Target, a YchJ-like middle NTF2-like domain-containing protein from Campylobacterota: MKCYCKSGLDFSECCEPILRVQKPATTALSLMRSRYSAYCLGDVNYLQATTHDHTWSDEELKFIQDWADNSLWQHLEIIESSDDIVEFKAYYIFDHVQHLHHERSTFIKINDMYKYVDGEIYEDKVKFTNNQKCICGSGVKYKRCCLPKLKK

Starting nanobody, numbered sequentially rather than by an antibody scheme: QVQLQESGGGLVQPGGSLRLSCAASGRTIVRYDASWFRQAPGKEREFVATASAPFNSKFYADSVQGRFTVSRDNAKNTVYLQMNSLKPEDTAVYYCAIKDFFSRDPDDVYWGQGTQVTVSS

Backbone model:
Amino acid sequence: MKCYCKSGLDFSECCEPILRVQKPATTALSLMRSRYSAYCLGDVNYLQATTHDHTWSDEELKFIQDWADNSLWQHLEIIESSDDIVEFKAYYIFDHVQHLHHERSTFIKINDMYKYVDGEIYEDKVKFTNNQKCICGSGVKYKRCCLPKLKK
Amino acid sequence: QVQLQESGGGLVQPGGSLRLSCAASGRTIVRYDASWFRQAPGKEREFVATASAPFNSKFYADSVQGRFTVSRDNAKNTVYLQMNSLKPEDTAVYYCAIKDFFSRDPDDVYWGQGTQVTVSS
Repeated sequence: MKCYCKSGLDFSECCEPILRVQKPATTALSLMRSRYSAYCLGDVNYLQATTHDHTWSDEELKFIQDWADNSLWQHLEIIESSDDIVEFKAYYIFDHVQHLHHERSTFIKINDMYKYVDGEIYEDKVKFTNNQKCICGSGVKYKRCCLPKLKK
Repeated sequence: QVQLQESGGGLVQPGGSLRLSCAASGRTIVRYDASWFRQAPGKEREFVATASAPFNSKFYADSVQGRFTVSRDNAKNTVYLQMNSLKPEDTAVYYCAIKDFFSRDPDDVYWGQGTQVTVSS
């Protein structure tokens, strides 16, 4: 299957070995892609383990789990990446509303392992319509692709 | 109903520092983006900074970048604005605001009462 992170690689050759802790993420970009895949899978333990210098409260864990589990994750677009920075756009649907999460994230490498530190959020002026081509990349309109997959 | 109470405003000389606090009650802020806005006399309210849910994601207006730091303590249900290197143009009433992370409704915002910050020699 193609990787959830939209790299174009097979999951088994991309994020799966990193998520299963069979190999480290060797770049900030590979860590970021693996964290996006973790959101798609609802793997909150991986997200917590790869976040630098923060222990999540029960409320914080519930928020992240709810975000991951109740979102339809449509697409990931990488804007820029470097040794310690990844700027990306993540498109998802929560509560029947399409969202864009645009973040410039900072990562740190500790003992040859990357971790997420924090990020700067941007507000983009993007309009979503049912008749537009679905952002997931299926090649069909949103109303005939991701919209029918939403739970009622 | 959520209630927001700002504190920490006051009079300070140019170059000084202040730390604003915004204590929320009635609802946990974990799921909310927490923002600071300010309004100078005769001017429109302007954005200052946001501490976005879920964690550690922050955004600043260009005019305060590098001088102000927004933070949140979810355990205390409180948002902070550390203001350093204050200038006379930072003089304003500062408002705390929270908005549900998933809301797209621009009017779905809870506002505090405001706290006055005055920077003058």

The target site combines helical residues, including Glu59, Glu60, Phe63 and Trp67, with strand residues such as Tyr92, Phe94, Glu103 and Ile121. The binder starts with all three CDR loops touching the target. Every structure and binding change here is a computational prediction, not an observation.

Problem: What does F101Y do in CDR3?

Solution: It underperforms the starting design in silico. Binder Phe101 packs against target Phe63 and Trp67, whereas the tyrosine variant cannot be placed reliably. The added hydroxyl may be hard to accommodate between these rings.

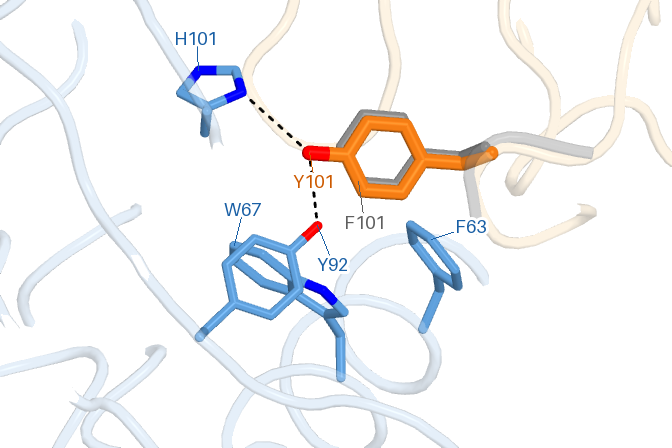
F101Y near target Phe63 and Trp67, with the old side chain gray, the new one orange and target residues blue. The close-ups each come from a single predicted structure, whose polar contacts are dashed; only those that persist from model to model count as bonds in the text.

Problem: How does S52F+F102R compare with the start?

Solution: It underperforms badly in silico, and its pose is uncertain. Binder Ser52 only grazes target Ile121, but Phe102 nestles among target Phe63, Trp67, Tyr92 and Phe94. Burying a charge there could be costly, though neither swap is isolated.

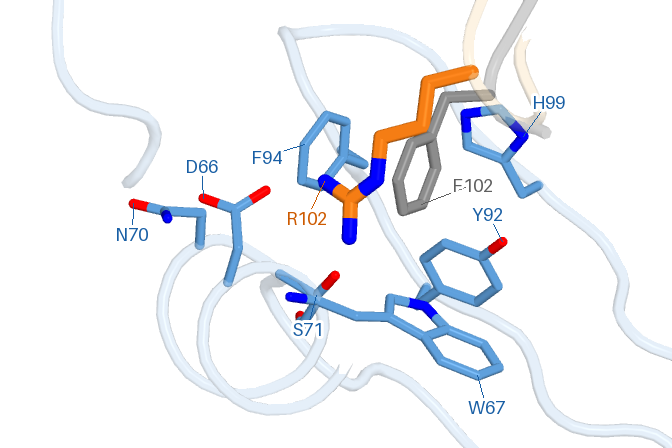
F102R overlaid on the earlier pose, near target Trp67, Tyr92 and Phe94.

Problem: What happens with F55W in CDR2?

Solution: It performs about level in silico, so the start stays. Binder residue 55 trades packing on target Trp56 and Ile64 for packing and a hydrogen bond with target Tyr39, apparently an even exchange.

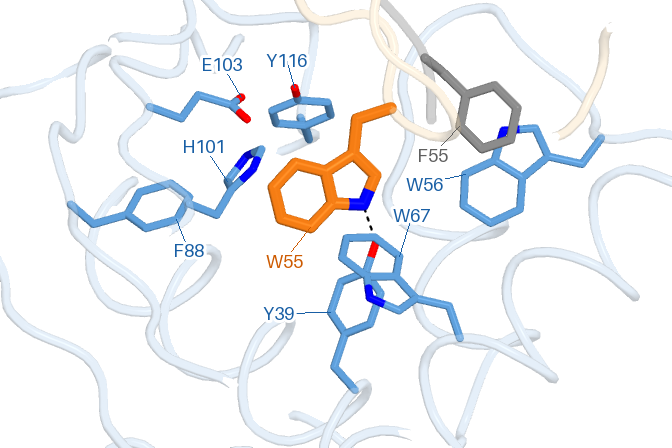
F55W near target Tyr39 and Trp56.

Problem: How does R31D+F101W fare?

Solution: The pair underperforms heavily in silico, with no dependable pose. Both original side chains, in CDR1 and CDR3, rest on target Phe63. Charge reversal, added bulk or both could be responsible.

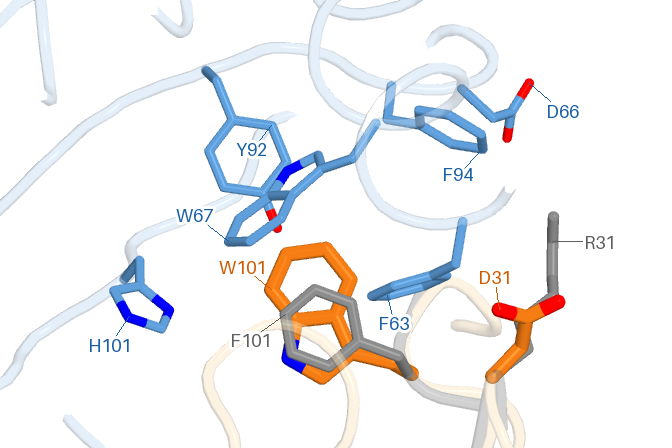
R31D+F101W overlaid on the earlier pose, near target Phe63, Asp66 and Trp67.

Problem: What comes of P54V+K58R in CDR2?

Solution: It outperforms the start in silico and becomes the current lead. Binder Val54 keeps proline's contacts with target Phe63 and Trp67 but leaves Ile64. Arg58 preserves the backbone hydrogen bonds to target Gly119 and Ile121, and binder Phe59 gains packing on Ile121. Neither swap can be credited alone.

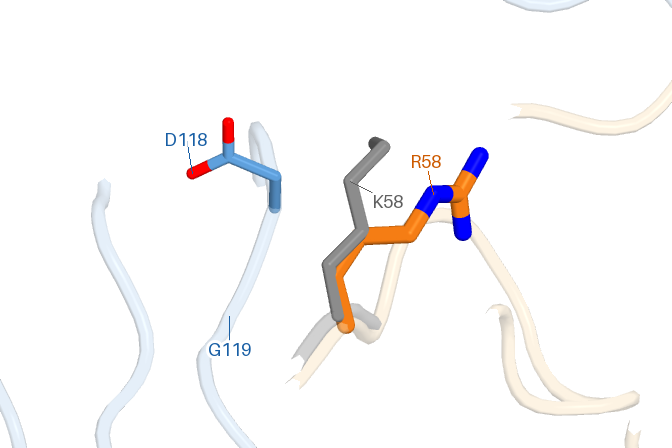
K58R near target Asp118 and Gly119.

Problem: What is the effect of F102L?

Solution: It underperforms the current lead in silico. Leucine still reaches target Trp67 and Phe94 but loses Phe63, suggesting that a broad, flat ring spans this patch better.

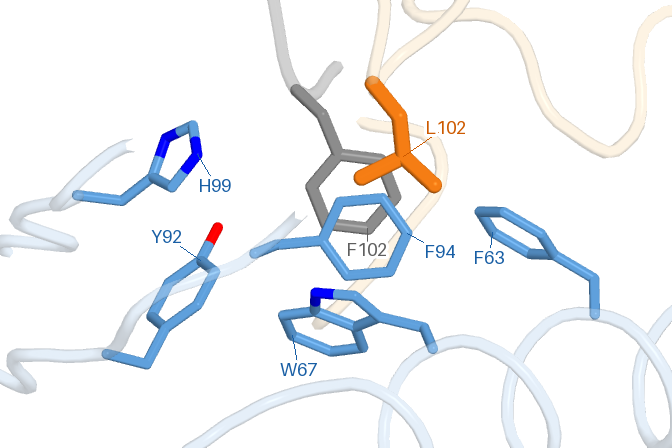
F102L near target Phe63, Trp67 and Phe94.

Problem: How does A53R+R104L compare?

Solution: In silico it underperforms by a wide margin and yields no trustworthy pose. In the current lead, binder Ala53 lies against target Phe63, and Arg104 against target Val97 and His99. Crowding at 53 or lost charge at 104 might each contribute.

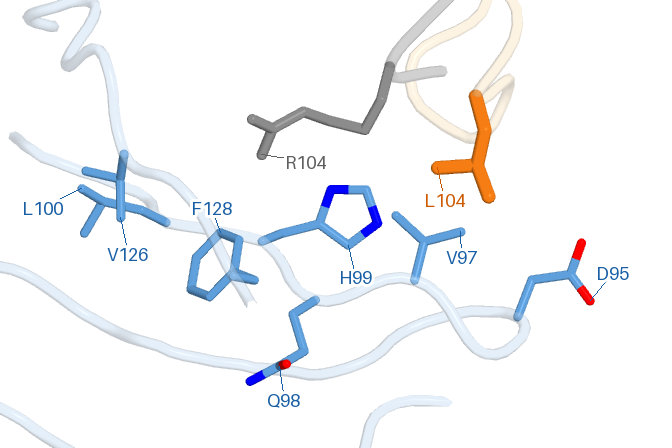
R104L overlaid on the earlier pose, near target Asp95, Val97 and His99.

Problem: What does R31V do in CDR1?

Solution: This swap underperforms sharply in silico, leaving the pose uncertain. Binder Arg31 lies on target Phe63, and short, branched valine probably cannot reproduce its reach.

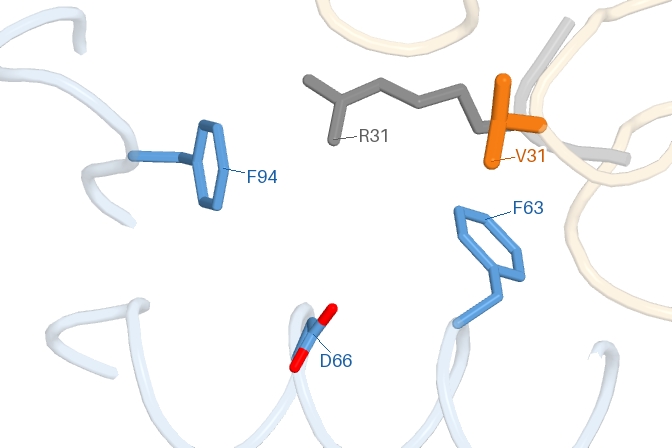
R31V near target Phe63 and Asp66.

Problem: What follows from A53I+S57T?

Solution: The pair greatly underperforms in silico and cannot be placed reliably. Binder Ala53 touches target Phe63, while Ser57 hydrogen-bonds to target Glu103 and Tyr116 and packs on Ile121. Both swaps add branching, so either might crowd the interface.

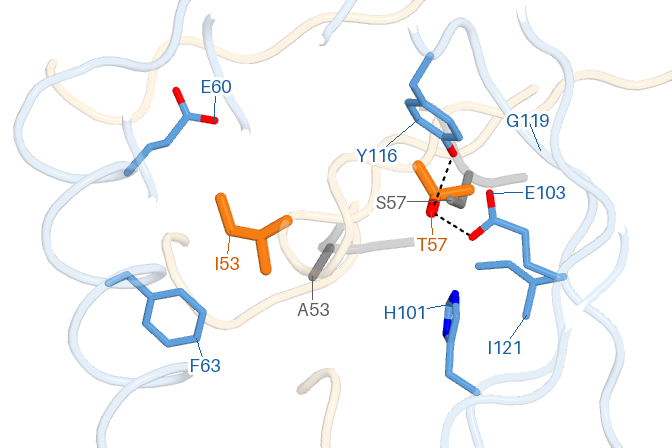
A53I+S57T near target Phe63, Glu103 and Tyr116.

Problem: How does F102G fare?

Solution: It underperforms severely in silico, with no credible pose. Glycine removes the ring that meets target Phe63, Trp67 and Phe94. Its larger setback compared with leucine suggests that hydrophobic bulk matters here.

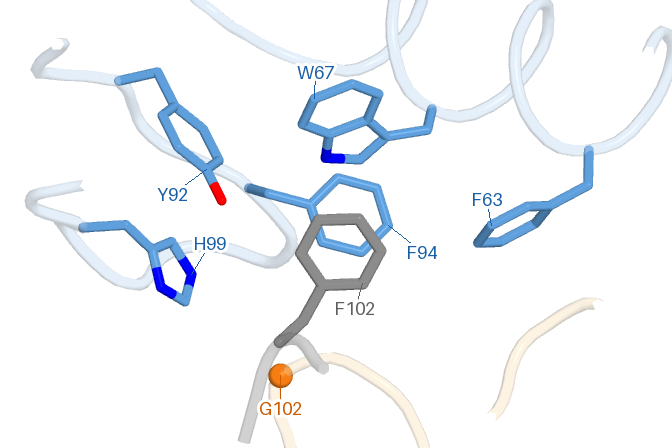
F102G near target Phe63, Trp67 and Phe94.

Problem: What happens with R31K?

Solution: Lysine underperforms in silico, though less than valine. It keeps the positive charge and the packing on target Phe63, so contacts do not explain the loss. Arginine's flat guanidinium group may suit the ring better.

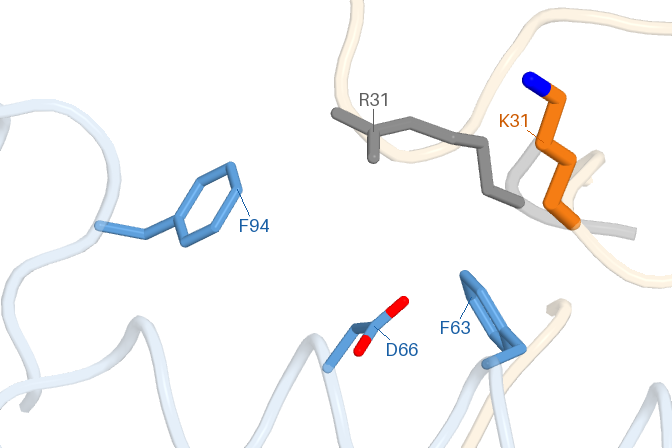
R31K near target Phe63 and Asp66.

Problem: What comes of F101V?

Solution: It outperforms in silico and becomes the current lead. The pose shifts, and residue 101 keeps target Phe63 while exchanging Trp67 for Phe94. Binder Phe55 gains target Trp73 and Tyr92, and Phe102 gains target Asn70. Meanwhile, binder Asn56 loses target Val117 and Asp118, and Phe59 loses Ile121. The smaller side chain may let the loops settle more favorably.

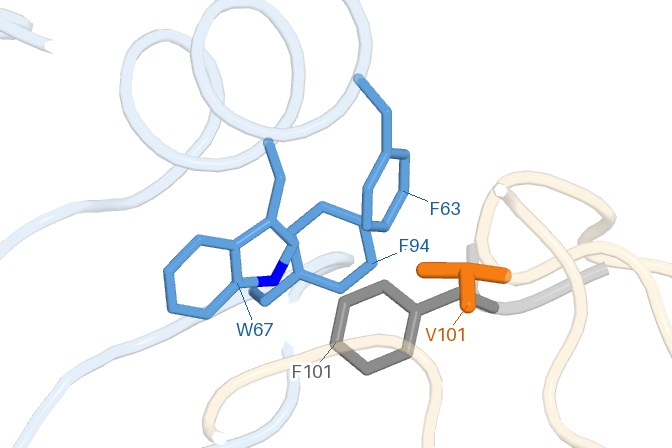
F101V near target Phe63, Trp67 and Phe94, with the old binder overlaid on the new pose.

Problem: What does F59V do in CDR2?

Solution: It underperforms the current lead markedly in silico. Binder Phe59 packs on target Glu123, which valine hardly reaches, so the ring's length probably matters.

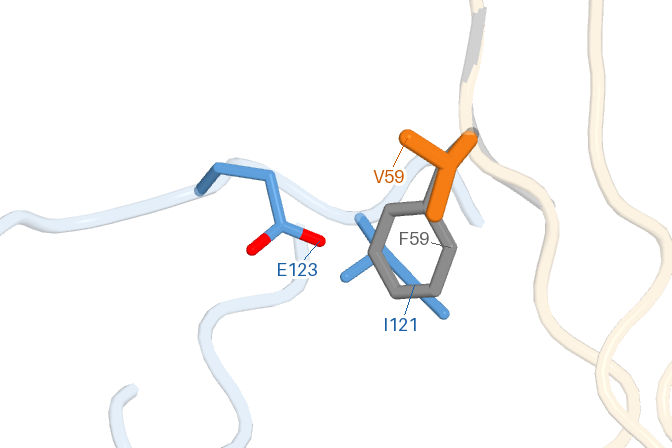
F59V near target Ile121 and Glu123, with the old binder overlaid on the new pose.

Problem: How does N56L in CDR2 compare?

Solution: It underperforms strongly in silico. Binder Asn56 only brushes target Ile121, whereas leucine packs on target Thr51, His54 and Tyr116. Binder Ser57, Phe59 and Asn74 also gain contacts, but Phe55 loses target Trp73 and Tyr92, and Phe102 loses Asn70. Those losses may outweigh the gains.

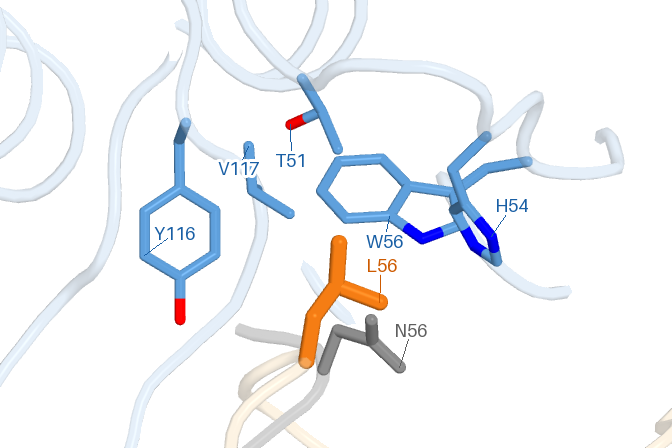
N56L near target Thr51, His54 and Tyr116, with the old binder overlaid on the new pose.

Problem: What is the effect of V54W?

Solution: Tryptophan underperforms badly in silico, and the pose becomes uncertain. Binder Val54 sits against target Phe63 and Trp67, where a double ring probably lacks room.

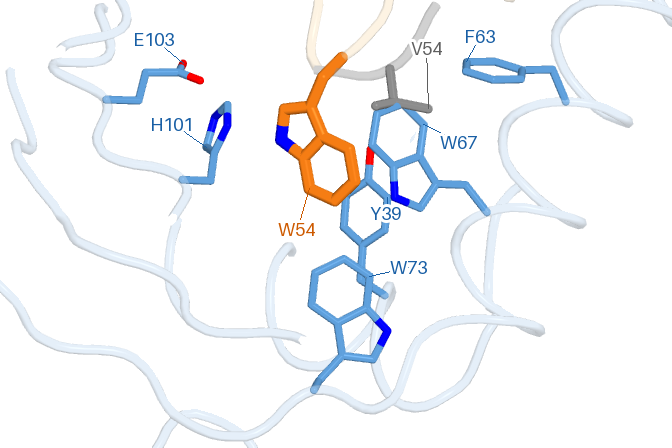
V54W near target Phe63 and Trp67.

Problem: How does N56R fare?

Solution: It outperforms in silico and becomes the current lead. Replacing asparagine's faint contact, arginine packs on target Thr51, His54 and Tyr116, as leucine does, but also hydrogen-bonds to His54 and the Val117 backbone. Binder Ser57 gains packing on target Gly119 and Glu103, plus a hydrogen bond to the latter. Polar bonding plausibly separates arginine from leucine.

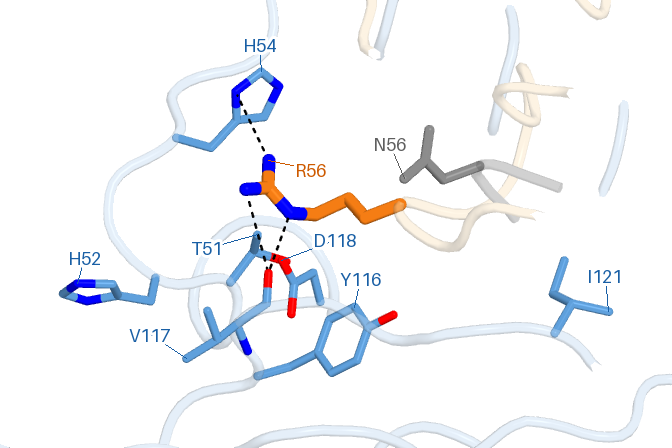
N56R near target His54, Tyr116 and Val117.

Problem: What happens with S52D in CDR2?

Solution: Aspartate outperforms in silico, giving a new current lead. Binder Ser52 has no consistent target contact, while Asp52 packs on target Ile121. That contact does not explain why an acid should help.

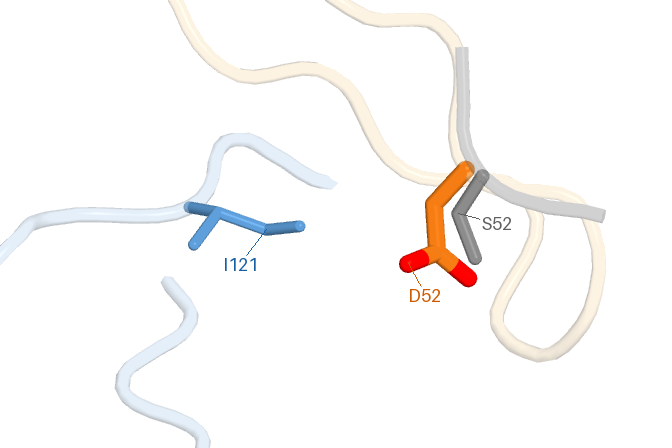
S52D near target Ile121.

Problem: What does V101P do?

Solution: It underperforms the current lead substantially in silico. Proline loses valine's packing on target Phe63 and Phe94. Binder Phe102 gains target His99, but Ala53, Phe59 and Tyr60 lose target Phe63, Glu123 and Glu120, respectively. Proline's rigid backbone may reshape CDR3 and unsettle the wider interface.

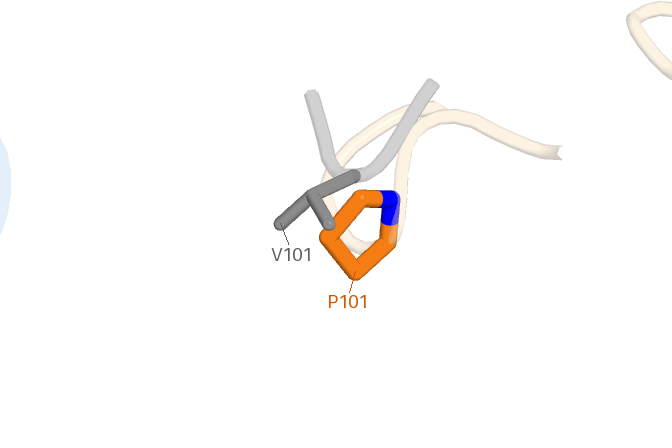
V101P, with the old binder overlaid on the new pose and no target residue close enough to draw.

The best design carries S52D+P54V+N56R+K58R+F101V and far outperforms the start in silico, with a confidently predicted interface.

Its sequence: QVQLQESGGGLVQPGGSLRLSCAASGRTIVRYDASWFRQAPGKEREFVATADAVFRSRFYADSVQGRFTVSRDNAKNTVYLQMNSLKPEDTAVYYCAIKDVFSRDPDDVYWGQGTQVTVSS

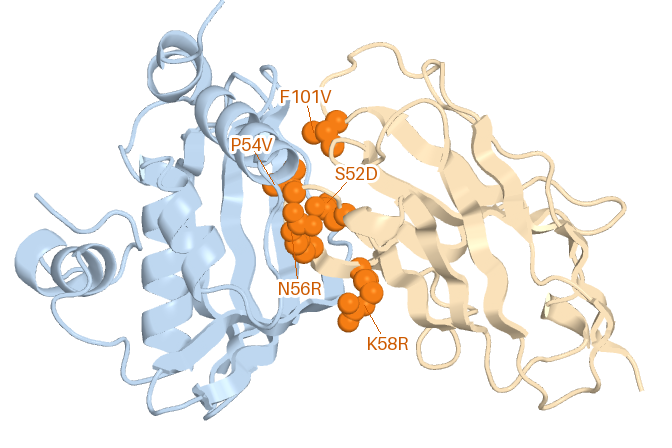
The final complex, with the target pale blue, the binder pale orange and changed side chains as orange spheres.

The predictions favor a binder that covers the target's aromatic patch around Phe63, Trp67 and Phe94. They prefer phenylalanine at binder position 102, compact hydrophobic side chains at 54 and 101, and arginine at 31. An aromatic at 55 and alanine at 53 complete this packing, although Ala53 is only ever swapped in pairs.

Beside the patch, the models favor CDR2 lying along the target's strand, with backbone bonds from binder residue 58 to Gly119 and Ile121. Binder Asp52 and Phe59 rest on Ile121, and Phe59 also reaches Glu123.

The target's acids find polar partners. In the final model, binder Arg56 forms a salt bridge with Glu60 rather than its earlier contacts, Arg58 pairs with Asp118, and Arg104 with Asp95. Binder Thr28, Ser57, Gln65 and Asn74 hydrogen-bond to target Glu59, Glu103, Glu120 and Glu60, respectively.

The predictions disfavor shortening binder residues 31, 59 or 102, tryptophan at 54, leucine at 56, and tyrosine or proline at 101.